Minibinder edits against an archaeal IclR-type protein

The starting design is a three-helix minibinder of 63 residues, modelled against an archaeal HTH iclR-type domain-containing protein, possibly just one domain of it. All structures and outcomes here come from computer prediction, with nothing measured in a lab.

Target sequence: MEPSQILENLFDNKILKIIKHFLKNEDKEYYLREVSRHTRVSPASTYRILNKLYAMDLLLMREIKTMKLYKLNINKNVEFIKSIMEIDVLQYFIENILRIPNIEEILLLGQKGKSKSNVLLLGTNIDVASLKLIIAEIKQKYDYTINQMSLSKEQYEQMSSMGLYPGSKKVLYKRV

Starting design: VTEEERRERIARVFASYTPEQAEAFLQEYARFFGYTPEQYERLKRLFAESQAEARRAVREMDA

Predicted structure:
């Protein structure tokens, strides 16, 4: 069992919905009712979860008059949650697309964004329609965008030799 | 597969693009990697030069 699968089993689905809501707009403040409405989590559950996340130092809270405003607390705890969530989504993606035939290599291009990654697949006659269905599922479930391009190894070698792409590359998968 | 056989295979693939196939490929490539219009024009020139070289190499191999 992978560590990410253990963490997924430990998180309440409602807690994940609320965390994701704050991660979408890191600089915005929300009242409890706004969070409840946007996430479709009941006000009672939202109250409990907001207090828990505040106690975990994942949220900041301030009062204006008689109302509490909550905002993501950008710190090491939040960055740790983000890294776990991004690893989980990319690992899920890799695991699900490997059943598609002819994928020889998968590269992460550049750095991961907050909610997106650029992924290059190397292989011959990769079934792009199946790939797009998995990408759409990931967008729906995790609000995470995967931009992909598929190239043959020959295309990639020739285009790379032209020296026009200066970005970083990380190998996510390579067939032996 | 020898290095020479690999180079021949790459050259034949590169030589095979029609102008329409080349334009479609280069537009998608430039969009994916976020090229500026200036970088795209440079990419087109480099591709055309590489393709001409590949076509010459293929003709010499087939002679």
């Amino acid at each position: 069992m992978e560590p990410s699968q253990i963490l997924e089993n430990l998180f309440d689905n409602k807690i994940l919905k609320i965390i994701k809501h704050f991660l979408k707009n890191e600089d915005k403040e929300y009242y409890l009712r706004e969070v409840s409405r946007h996430t479709r989590v009941s006000p009672a559950s939202t109250y409990r979860i907001l207090n828990k996340l505040y106690a975990m130092d994942l949220l900041l809270m301030r009062e204006i008059k008689t109302m509490k405003l909550y905002k993501l607390n950008i710190n090491k705890n939040v960055e740790f949650i983000k890294s776990i969530m991004e690893i989980d989504v990319l690992q899920y993606f890799i695991e699900n697309i490997l059943r598609i035939p002819n994928i020889e290599e998968i590269l992460l291009l550049g750095q991961k964004g907050k909610s997106k990654s650029n992924v290059l697949l190397l292989g011959t006659n990769i079934d792009v329609a199946s790939l797009k269905l998995i990408i759409a599922e990931i967008k729906q479930k995790y609000d995470y965008t995967i931009n992909q391009m598929s190239l043959s190894k020959e295309q990639y070698e020739q285009m790379s030799s032209m020296g026009l792409y200066p970005g970083s590359k990380k190998v996510l998968y390579k067939r032996v | 597969v020898t290095e020479e056989e690999r180079r021949e295979r790459i050259a034949r693939v590169f030589a095979s693009y029609t102008p329409e196939q080349a334009e479609a490929f280069l537009q998608e490539y430039a969009r994916f990697f976020g090229y500026t219009p200036e970088q795209y024009e440079r990419l087109k020139r480099l591709f055309a030069e590489s393709q001409a070289e590949a076509r010459r190499a293929v003709r010499e191999m087939d002679a």

On binder helix 1, Arg6 and Arg9 form salt bridges with the target's Glu157 and Glu154, while Ile10 and Phe14 lie along the same target helix. Tyr17, in the following loop, hydrogen-bonds to the target's Gln155. Helix 2 presents Phe25, Tyr29, Phe32 and Phe33 to a largely hydrophobic surface that includes the target's Leu109, Met149, Leu151, Met159 and Tyr165. Helix 3 brings Leu43, Leu46 and Phe47 against the target's Met159 and Met162.

Each candidate is built from and compared with the working design, the best so far. Edited residues always belong to the binder.

1. What happens with Leu26→Thr in helix 2 and Ser50→Val in helix 3? Computed binding is about level, so the starting design stays. Val50 rests against the target's Gln158 and Met162, which serine only grazed, while Thr26 gives up leucine's faint touch on the target's Met159. A small gain and loss may cancel, or neither may matter much.

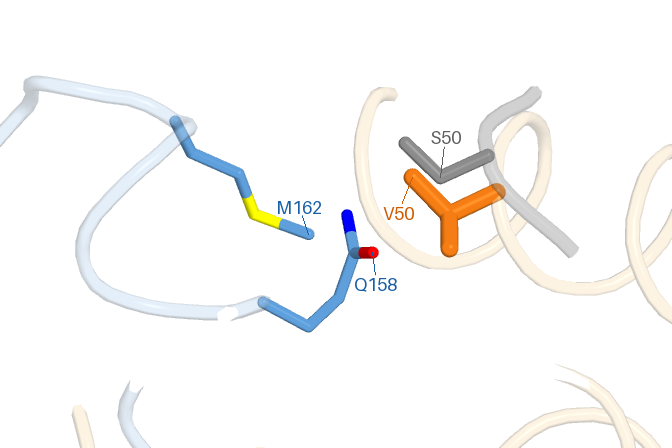
Ser50→Val beside the target's Gln158 and Met162, with the old side chain gray, the new one orange and target residues blue. The close-ups each come from a single predicted structure, whose polar contacts are dashed; the discussion ignores those that don't recur across predictions.

2. How does a candidate with Tyr29→Glu, Leu43→Phe and Ser50→Val fare? Predicted affinity is far lower, and it is set aside. Tyr29 lay against the target's Met149, Leu151 and Met159, and Leu43 against Met159. Adding charge and bulk around that methionine may disrupt the fit, but the new complex is too uncertain to show this.

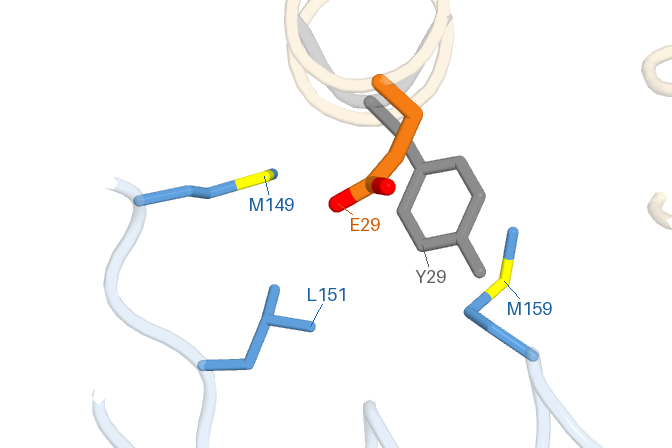
Tyr29→Glu laid onto the earlier pose, near the target's Met149, Leu151 and Met159.

3. What follows from Arg6→Met in helix 1 and Glu28→Leu in helix 2? The modelled interaction gets much weaker, with no reliable placement on the target. Methionine cannot keep Arg6's salt bridge to the target's Glu157. Leucine might seem suited to Glu28's neighbor, the target's Met149, but the pair is dropped with their separate effects unknown.

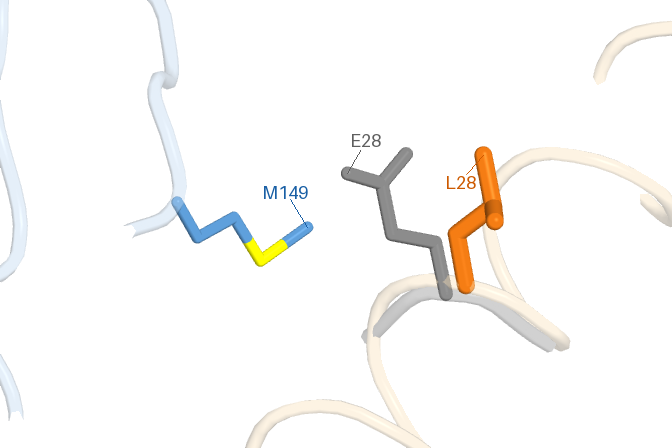
Glu28→Leu laid onto the earlier pose, next to the target's Met149.

4. What is the effect of Gln21→Ser, Tyr29→Glu and Ser50→Val? This candidate underperforms in silico and is not kept. Gln21 had no stable contact and Val50 was tolerated in candidate 1, so suspicion falls on losing Tyr29's ring from the target's Met149, Leu151 and Met159. The new contacts cannot be read reliably.

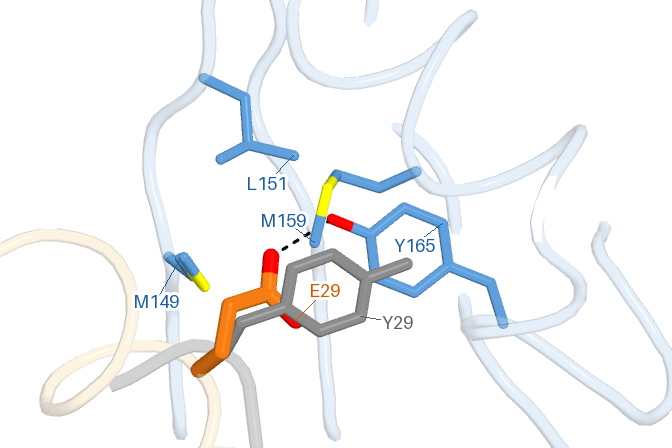
Tyr29→Glu with the target's Met149, Leu151, Met159 and Tyr165.

5. Where do Phe32→Val, Leu43→Met and Leu46→Phe take the design? Computed binding goes down sharply, and the starting design remains. Phe32 spanned the target's Leu109, Asn118, Val119, Gln148 and Met149, an area valine is probably too small to cover. The replaced leucines met the target's Met159 and Met162, and without a dependable pose those edits cannot be cleared.

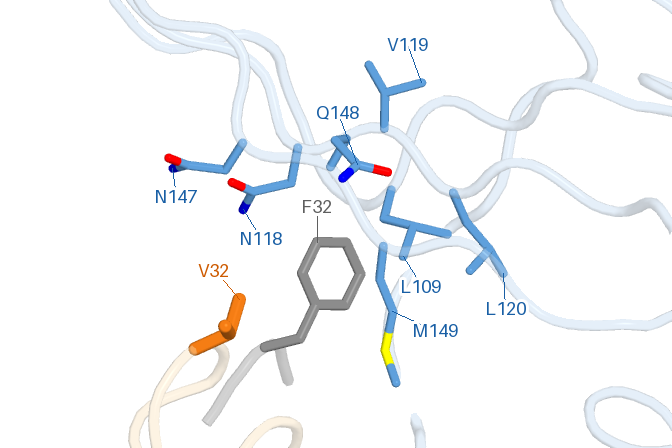
Phe32→Val laid onto the earlier pose, among target residues including Leu109, Val119 and Met149.

6. What comes of pairing Tyr29→Glu with Phe33→Gln in helix 2? The candidate outperforms in silico by a wide margin and becomes the working design. Glu29 leaves the target's Leu151, keeps Met149 and Met159, reaches Leu164 and hydrogen-bonds to Tyr165. Gln33 trades phenylalanine's contact with the target's Leu109 and Tyr165 for a hydrogen bond to the Leu164 backbone.

Binder helix 1 also gains contacts, though Phe47 leaves the target's Met159. Since Glu29 accompanied losses while Phe33 was present, the polar pair may work jointly to engage this target loop. Neither edit is tested alone.

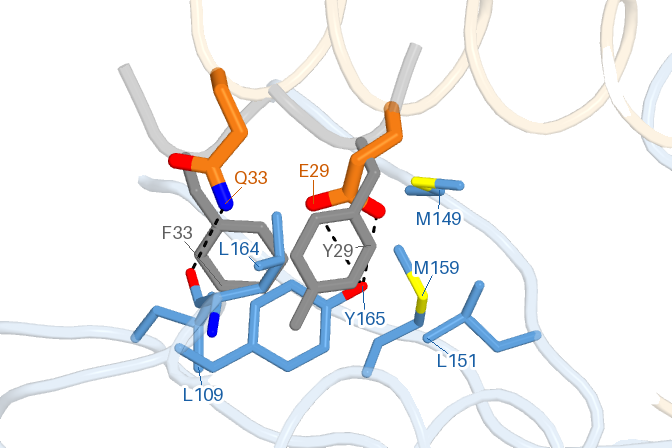
Tyr29→Glu and Phe33→Gln with target residues including Met159, Leu164 and Tyr165.

7. How do Glu3→Pro, Ser16→Ala and Leu43→Phe affect the design? Predicted affinity is lower, so none is kept. Positions 3 and 16 make no lasting target contact before or after. Phe43 keeps leucine's current contact with the target's Leu164 and adds Met159, which Phe47 regains and Glu29 loses. The larger ring may crowd Glu29, although the helix 1 edits could also contribute.

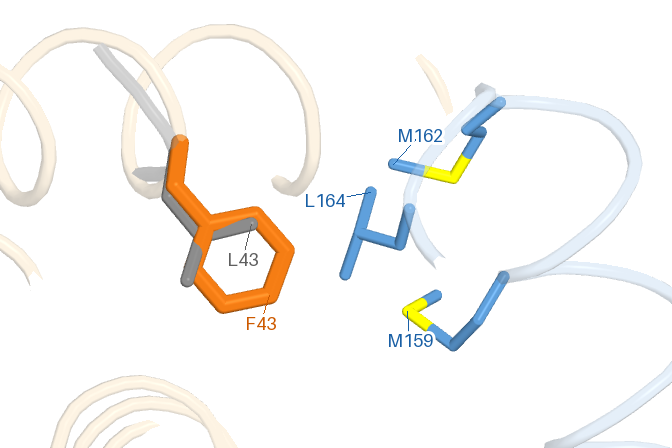
Leu43→Phe near the target's Met159, Met162 and Leu164.

8. What do Gln21→Ser, Ser50→Val and Ala54→Ser do together? Computed binding goes up, and all three enter the working design. Positions 21 and 54 have no regular target contact in either form, whereas Val50 settles against the target's Gln158 and Met162, which serine scarcely reached. That nonpolar contact is a plausible cause, though it is not isolated and brought no net gain in candidate 1.

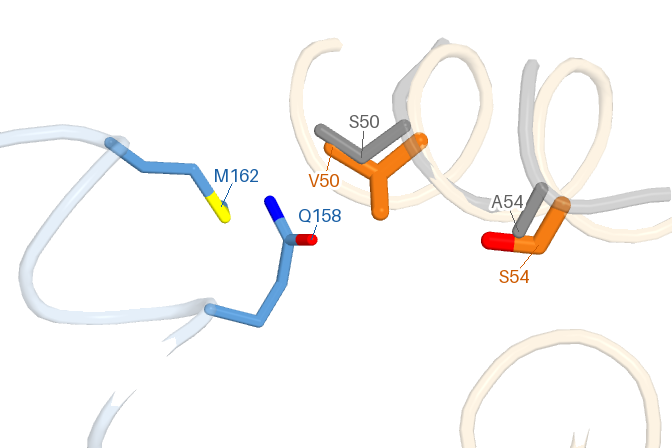
Ser50→Val and Ala54→Ser, with the target's Gln158 and Met162.

9. What results from Phe14→Met, Glu29→Tyr and Val50→Ser? The modelled interaction gets far weaker, and the edits are discarded. Met14 keeps the target's Gln158 but loses Gln155 and Met159. Tyr29 loses the target's Leu164 and Tyr165, and Ser50 swaps valine's packing for a hydrogen bond to Gln158. Binder residues Arg31, Phe32 and Gln33 also lose hydrogen bonds, suggesting that helix 2 sits less well.

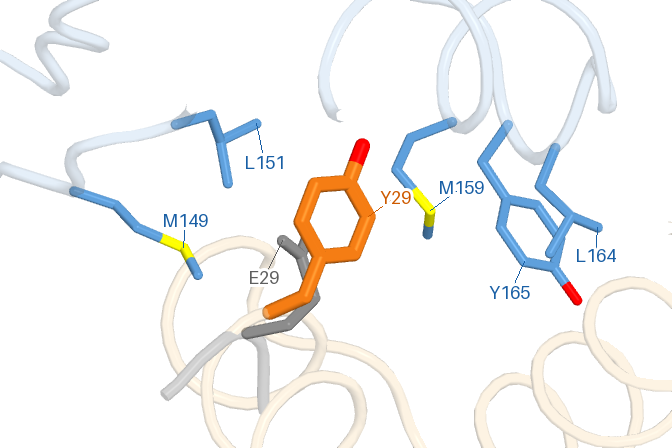
Glu29→Tyr with target residues including Met149, Met159, Leu164 and Tyr165.

10. How does Ile10→Met combined with Glu29→Tyr compare? It underperforms badly in silico, leaving the working design unchanged. Met10 holds the target's Glu154 and Gln158 but loses Glu157. Tyr29 returns to the target's Leu151 at the cost of Leu164 and the Tyr165 hydrogen bond. As in candidate 9, the ring seems a poor substitute for glutamate's link to the loop.

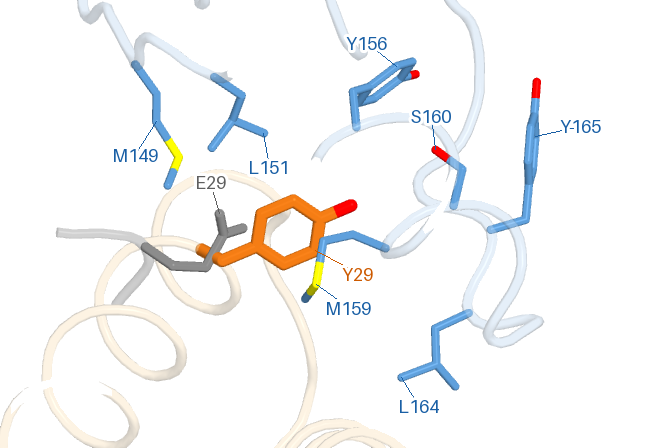
Glu29→Tyr among target residues including Leu151, Met159, Leu164 and Tyr165.

11. What happens with Phe32→Leu and Val50→Ser? Predicted affinity is much lower, and both are rejected. Phe32 now covers the target's Leu109, Asn118 to Leu120 and Asn147 to Met149, and its backbone hydrogen-bonds to Asn147. Leucine probably cannot match that broad ring, while serine likely gives up Val50's packing. No convincing pose emerges to test either idea.

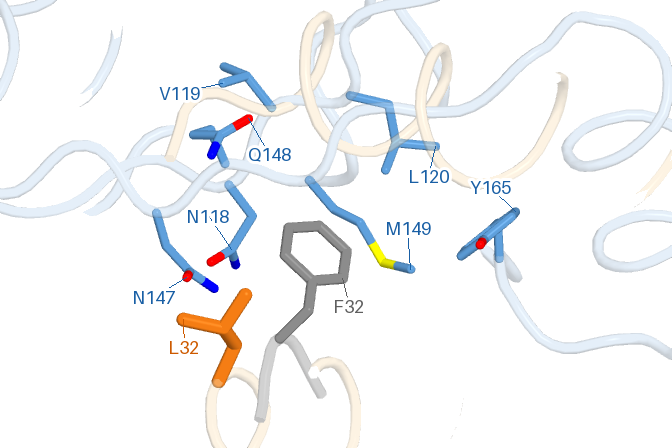
Phe32→Leu laid onto the earlier pose, near target residues including Val119, Leu120 and Met149.

12. What is the effect of Arg9→Tyr and Gln33→Ser? Computed binding goes down steeply, with no trustworthy pose, and neither is retained. Tyrosine lacks the charge for Arg9's salt bridge to the target's Glu154. Serine may be too short for Gln33's hydrogen bond to the target's Leu164 backbone. Either loss could matter.

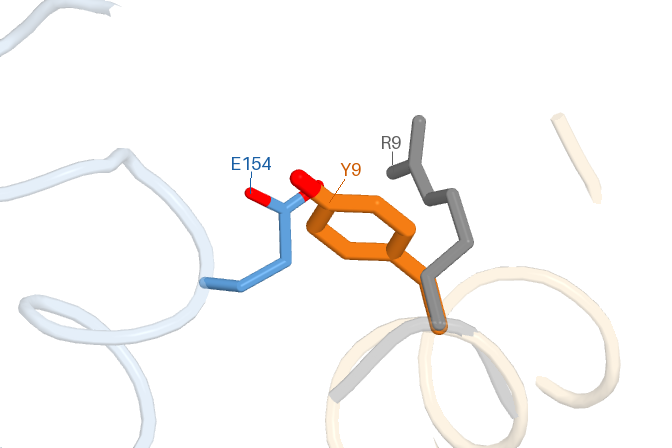
Arg9→Tyr laid onto the earlier pose, beside the target's Glu154.

13. How do Ile10→Arg, Tyr17→Asn and Phe25→Ser turn out? The modelled interaction gets much weaker, and the working design stands. Ile10 nestled among the target's Glu154, Glu157 and Gln158, Tyr17 hydrogen-bonded to Gln155, and Phe25 covered Met149, Leu151, Gln155 and Met159. Arginine might suit the nearby acids, but the combined loss of hydrophobic surface probably outweighs that. The pose is unresolved.

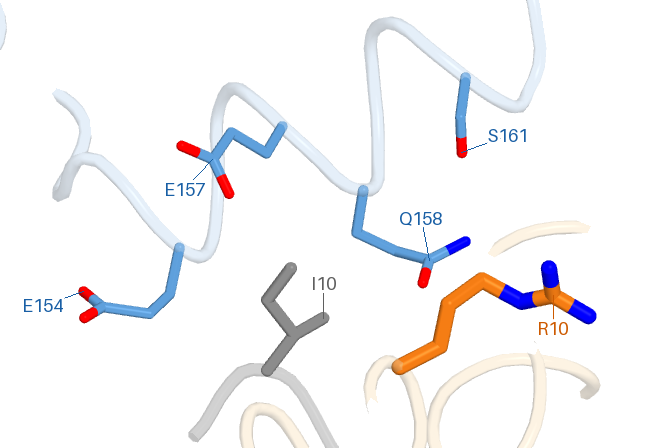
Ile10→Arg laid onto the earlier pose, near the target's Glu154, Glu157 and Gln158.

14. What follows from Ile10→Arg, Glu29→Tyr and Phe32→Tyr? This candidate heavily underperforms in silico and is dropped. Ile10's fit along the target helix and Glu29's bond to the target's Tyr165 are both at risk, and Tyr32 may push a hydroxyl into a largely nonpolar patch. With the complex so uncertain, the hydroxyl's own effect is unknown.

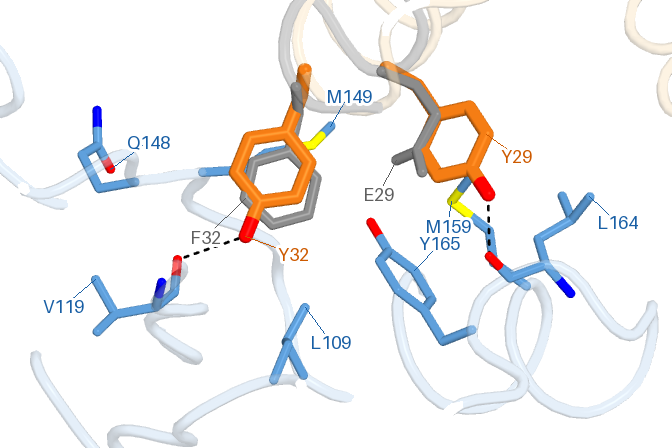
Phe32→Tyr and Glu29→Tyr with target residues including Leu109, Val119, Met149 and Tyr165.

15. Where do Glu4→Ala, Ser21→His and Glu29→Tyr lead? Predicted affinity is far lower, and nothing carries forward. Neither Glu4 nor Ser21 had a consistent target contact, leaving Glu29 and its bond to the target's Tyr165 as the likeliest loss. That fits the other returns to tyrosine, although this model gives no usable contacts.

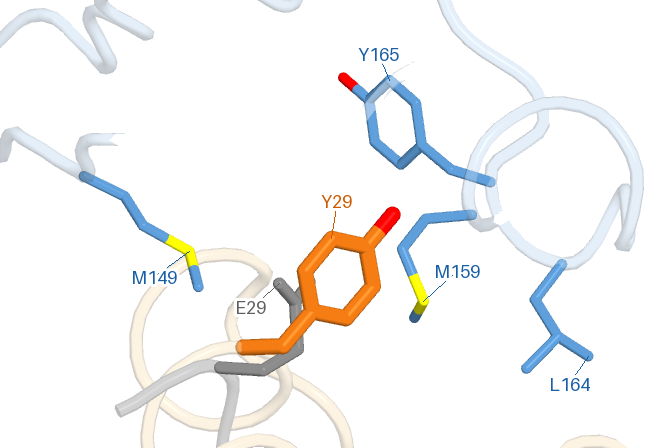
Glu29→Tyr with the target's Met149, Met159, Leu164 and Tyr165.

16. What comes of Ile10→Gly in helix 1 and Glu29→Pro in helix 2? Computed binding goes down a long way, and the pair is discarded. The edits remove side chains that met the target's Glu154, Glu157 and Gln158, and its Leu164–Tyr165 loop. Glycine and proline also tend to destabilize helices, so the fold itself may suffer. No firm placement is found.

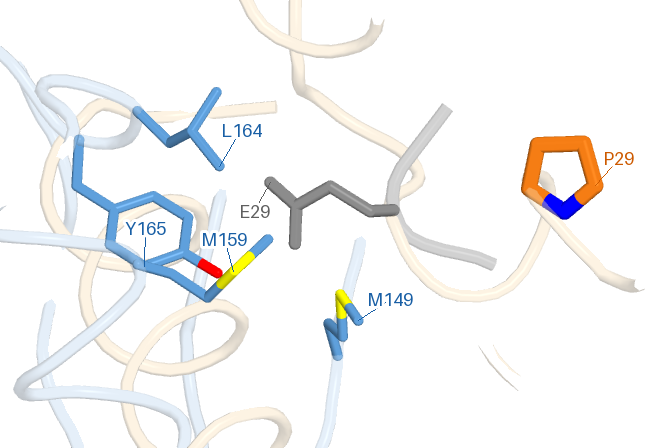
Glu29→Pro laid onto the earlier pose, near the target's Met149, Met159, Leu164 and Tyr165.

17. How does the design respond to Glu29→Trp, Arg31→Lys and Val50→Gln? The modelled interaction gets far weaker, so the edits are not adopted. Trp29 keeps the target's Met149 and Met159 but loses Leu164 and Tyr165. Lys31 lacks arginine's hydrogen bonds to the target's Asn147 and Gln148 backbone, perhaps because it needs the forked guanidinium group. Gln50 loses valine's contacts, and the binder's Phe32 and Gln33 shed their hydrogen bonds too.

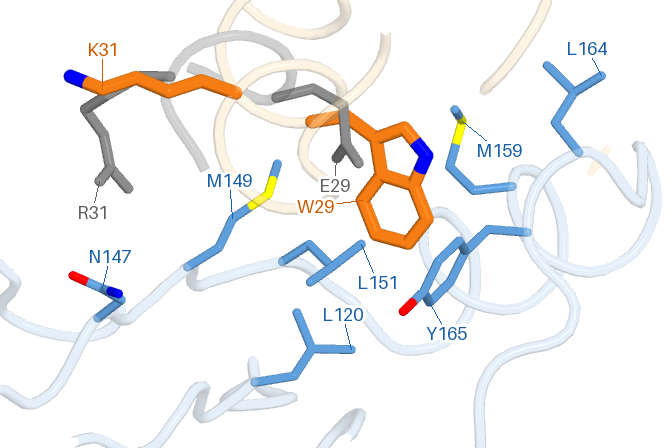
Glu29→Trp and Arg31→Lys with target residues including Asn147, Met149, Met159 and Tyr165.

18. What do Arg6→Ser and Glu28→Leu do? The candidate underperforms severely in silico and is set aside, its pose undetermined. Serine cannot reproduce Arg6's packing and salt bridge with the target's Glu157. The result echoes candidate 3, but both also put leucine in place of Glu28 beside the target's Met149, so either position could be responsible.

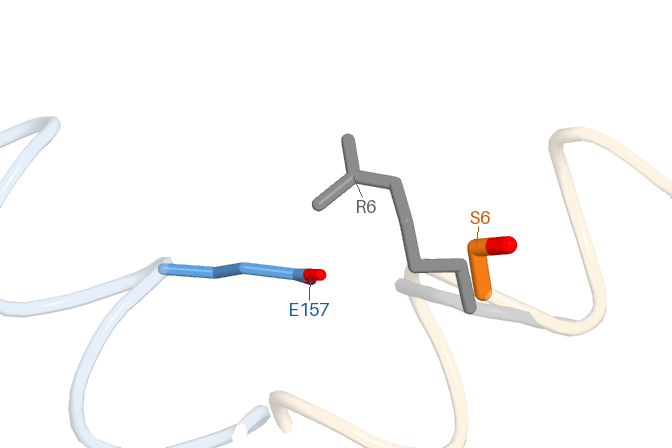
Arg6→Ser laid onto the earlier pose, beside the target's Glu157.

The best design overall is candidate 8, carrying Gln21→Ser, Tyr29→Glu, Phe33→Gln, Ser50→Val and Ala54→Ser. Its predicted binding is far stronger than that of the starting design, and its interface is modelled with confidence.

Final design: VTEEERRERIARVFASYTPESAEAFLQEEARFQGYTPEQYERLKRLFAEVQAESRRAVREMDA

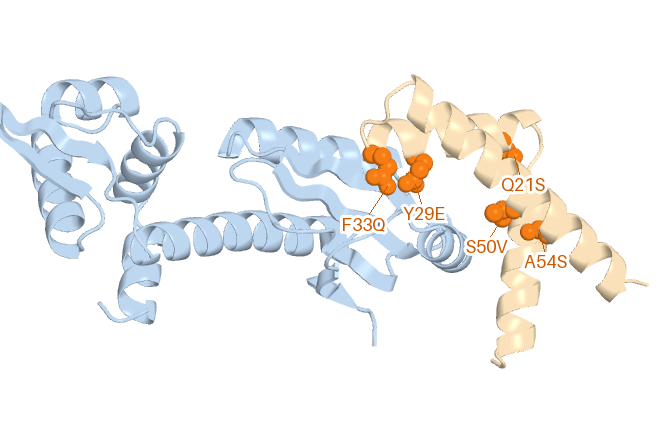
The whole final complex, with the target pale blue, the binder pale orange and side chains that differ from the start as orange spheres.

For this target, the predictions favor hydrophobic packing bordered by well-placed polar groups. The clearest preference is for Glu29 and Gln33 together, hydrogen-bonding to the target's Tyr165 and Leu164 backbone. Phe32 covers the target strands around Val119 and Met149, with Arg31 bonding to Asn147 and Gln148, while Phe14 and Phe25 meet Met159. Along the target helix, the favored design pairs Arg6 and Arg9 with Glu157 and Glu154, fits branched Ile10 and Val50 against Gln158, and bonds Tyr17 to Gln155.

Because edits always came in groups, individual preferences are inferences. The predictions argue against aromatics or proline at binder position 29 once Gln33 is present, and against glutamate there alongside Phe33. They also discourage shrinking Phe32, enlarging Leu43, replacing Ile10 or the contacting arginines, placing leucine at 28, and exchanging Val50 for a polar side chain.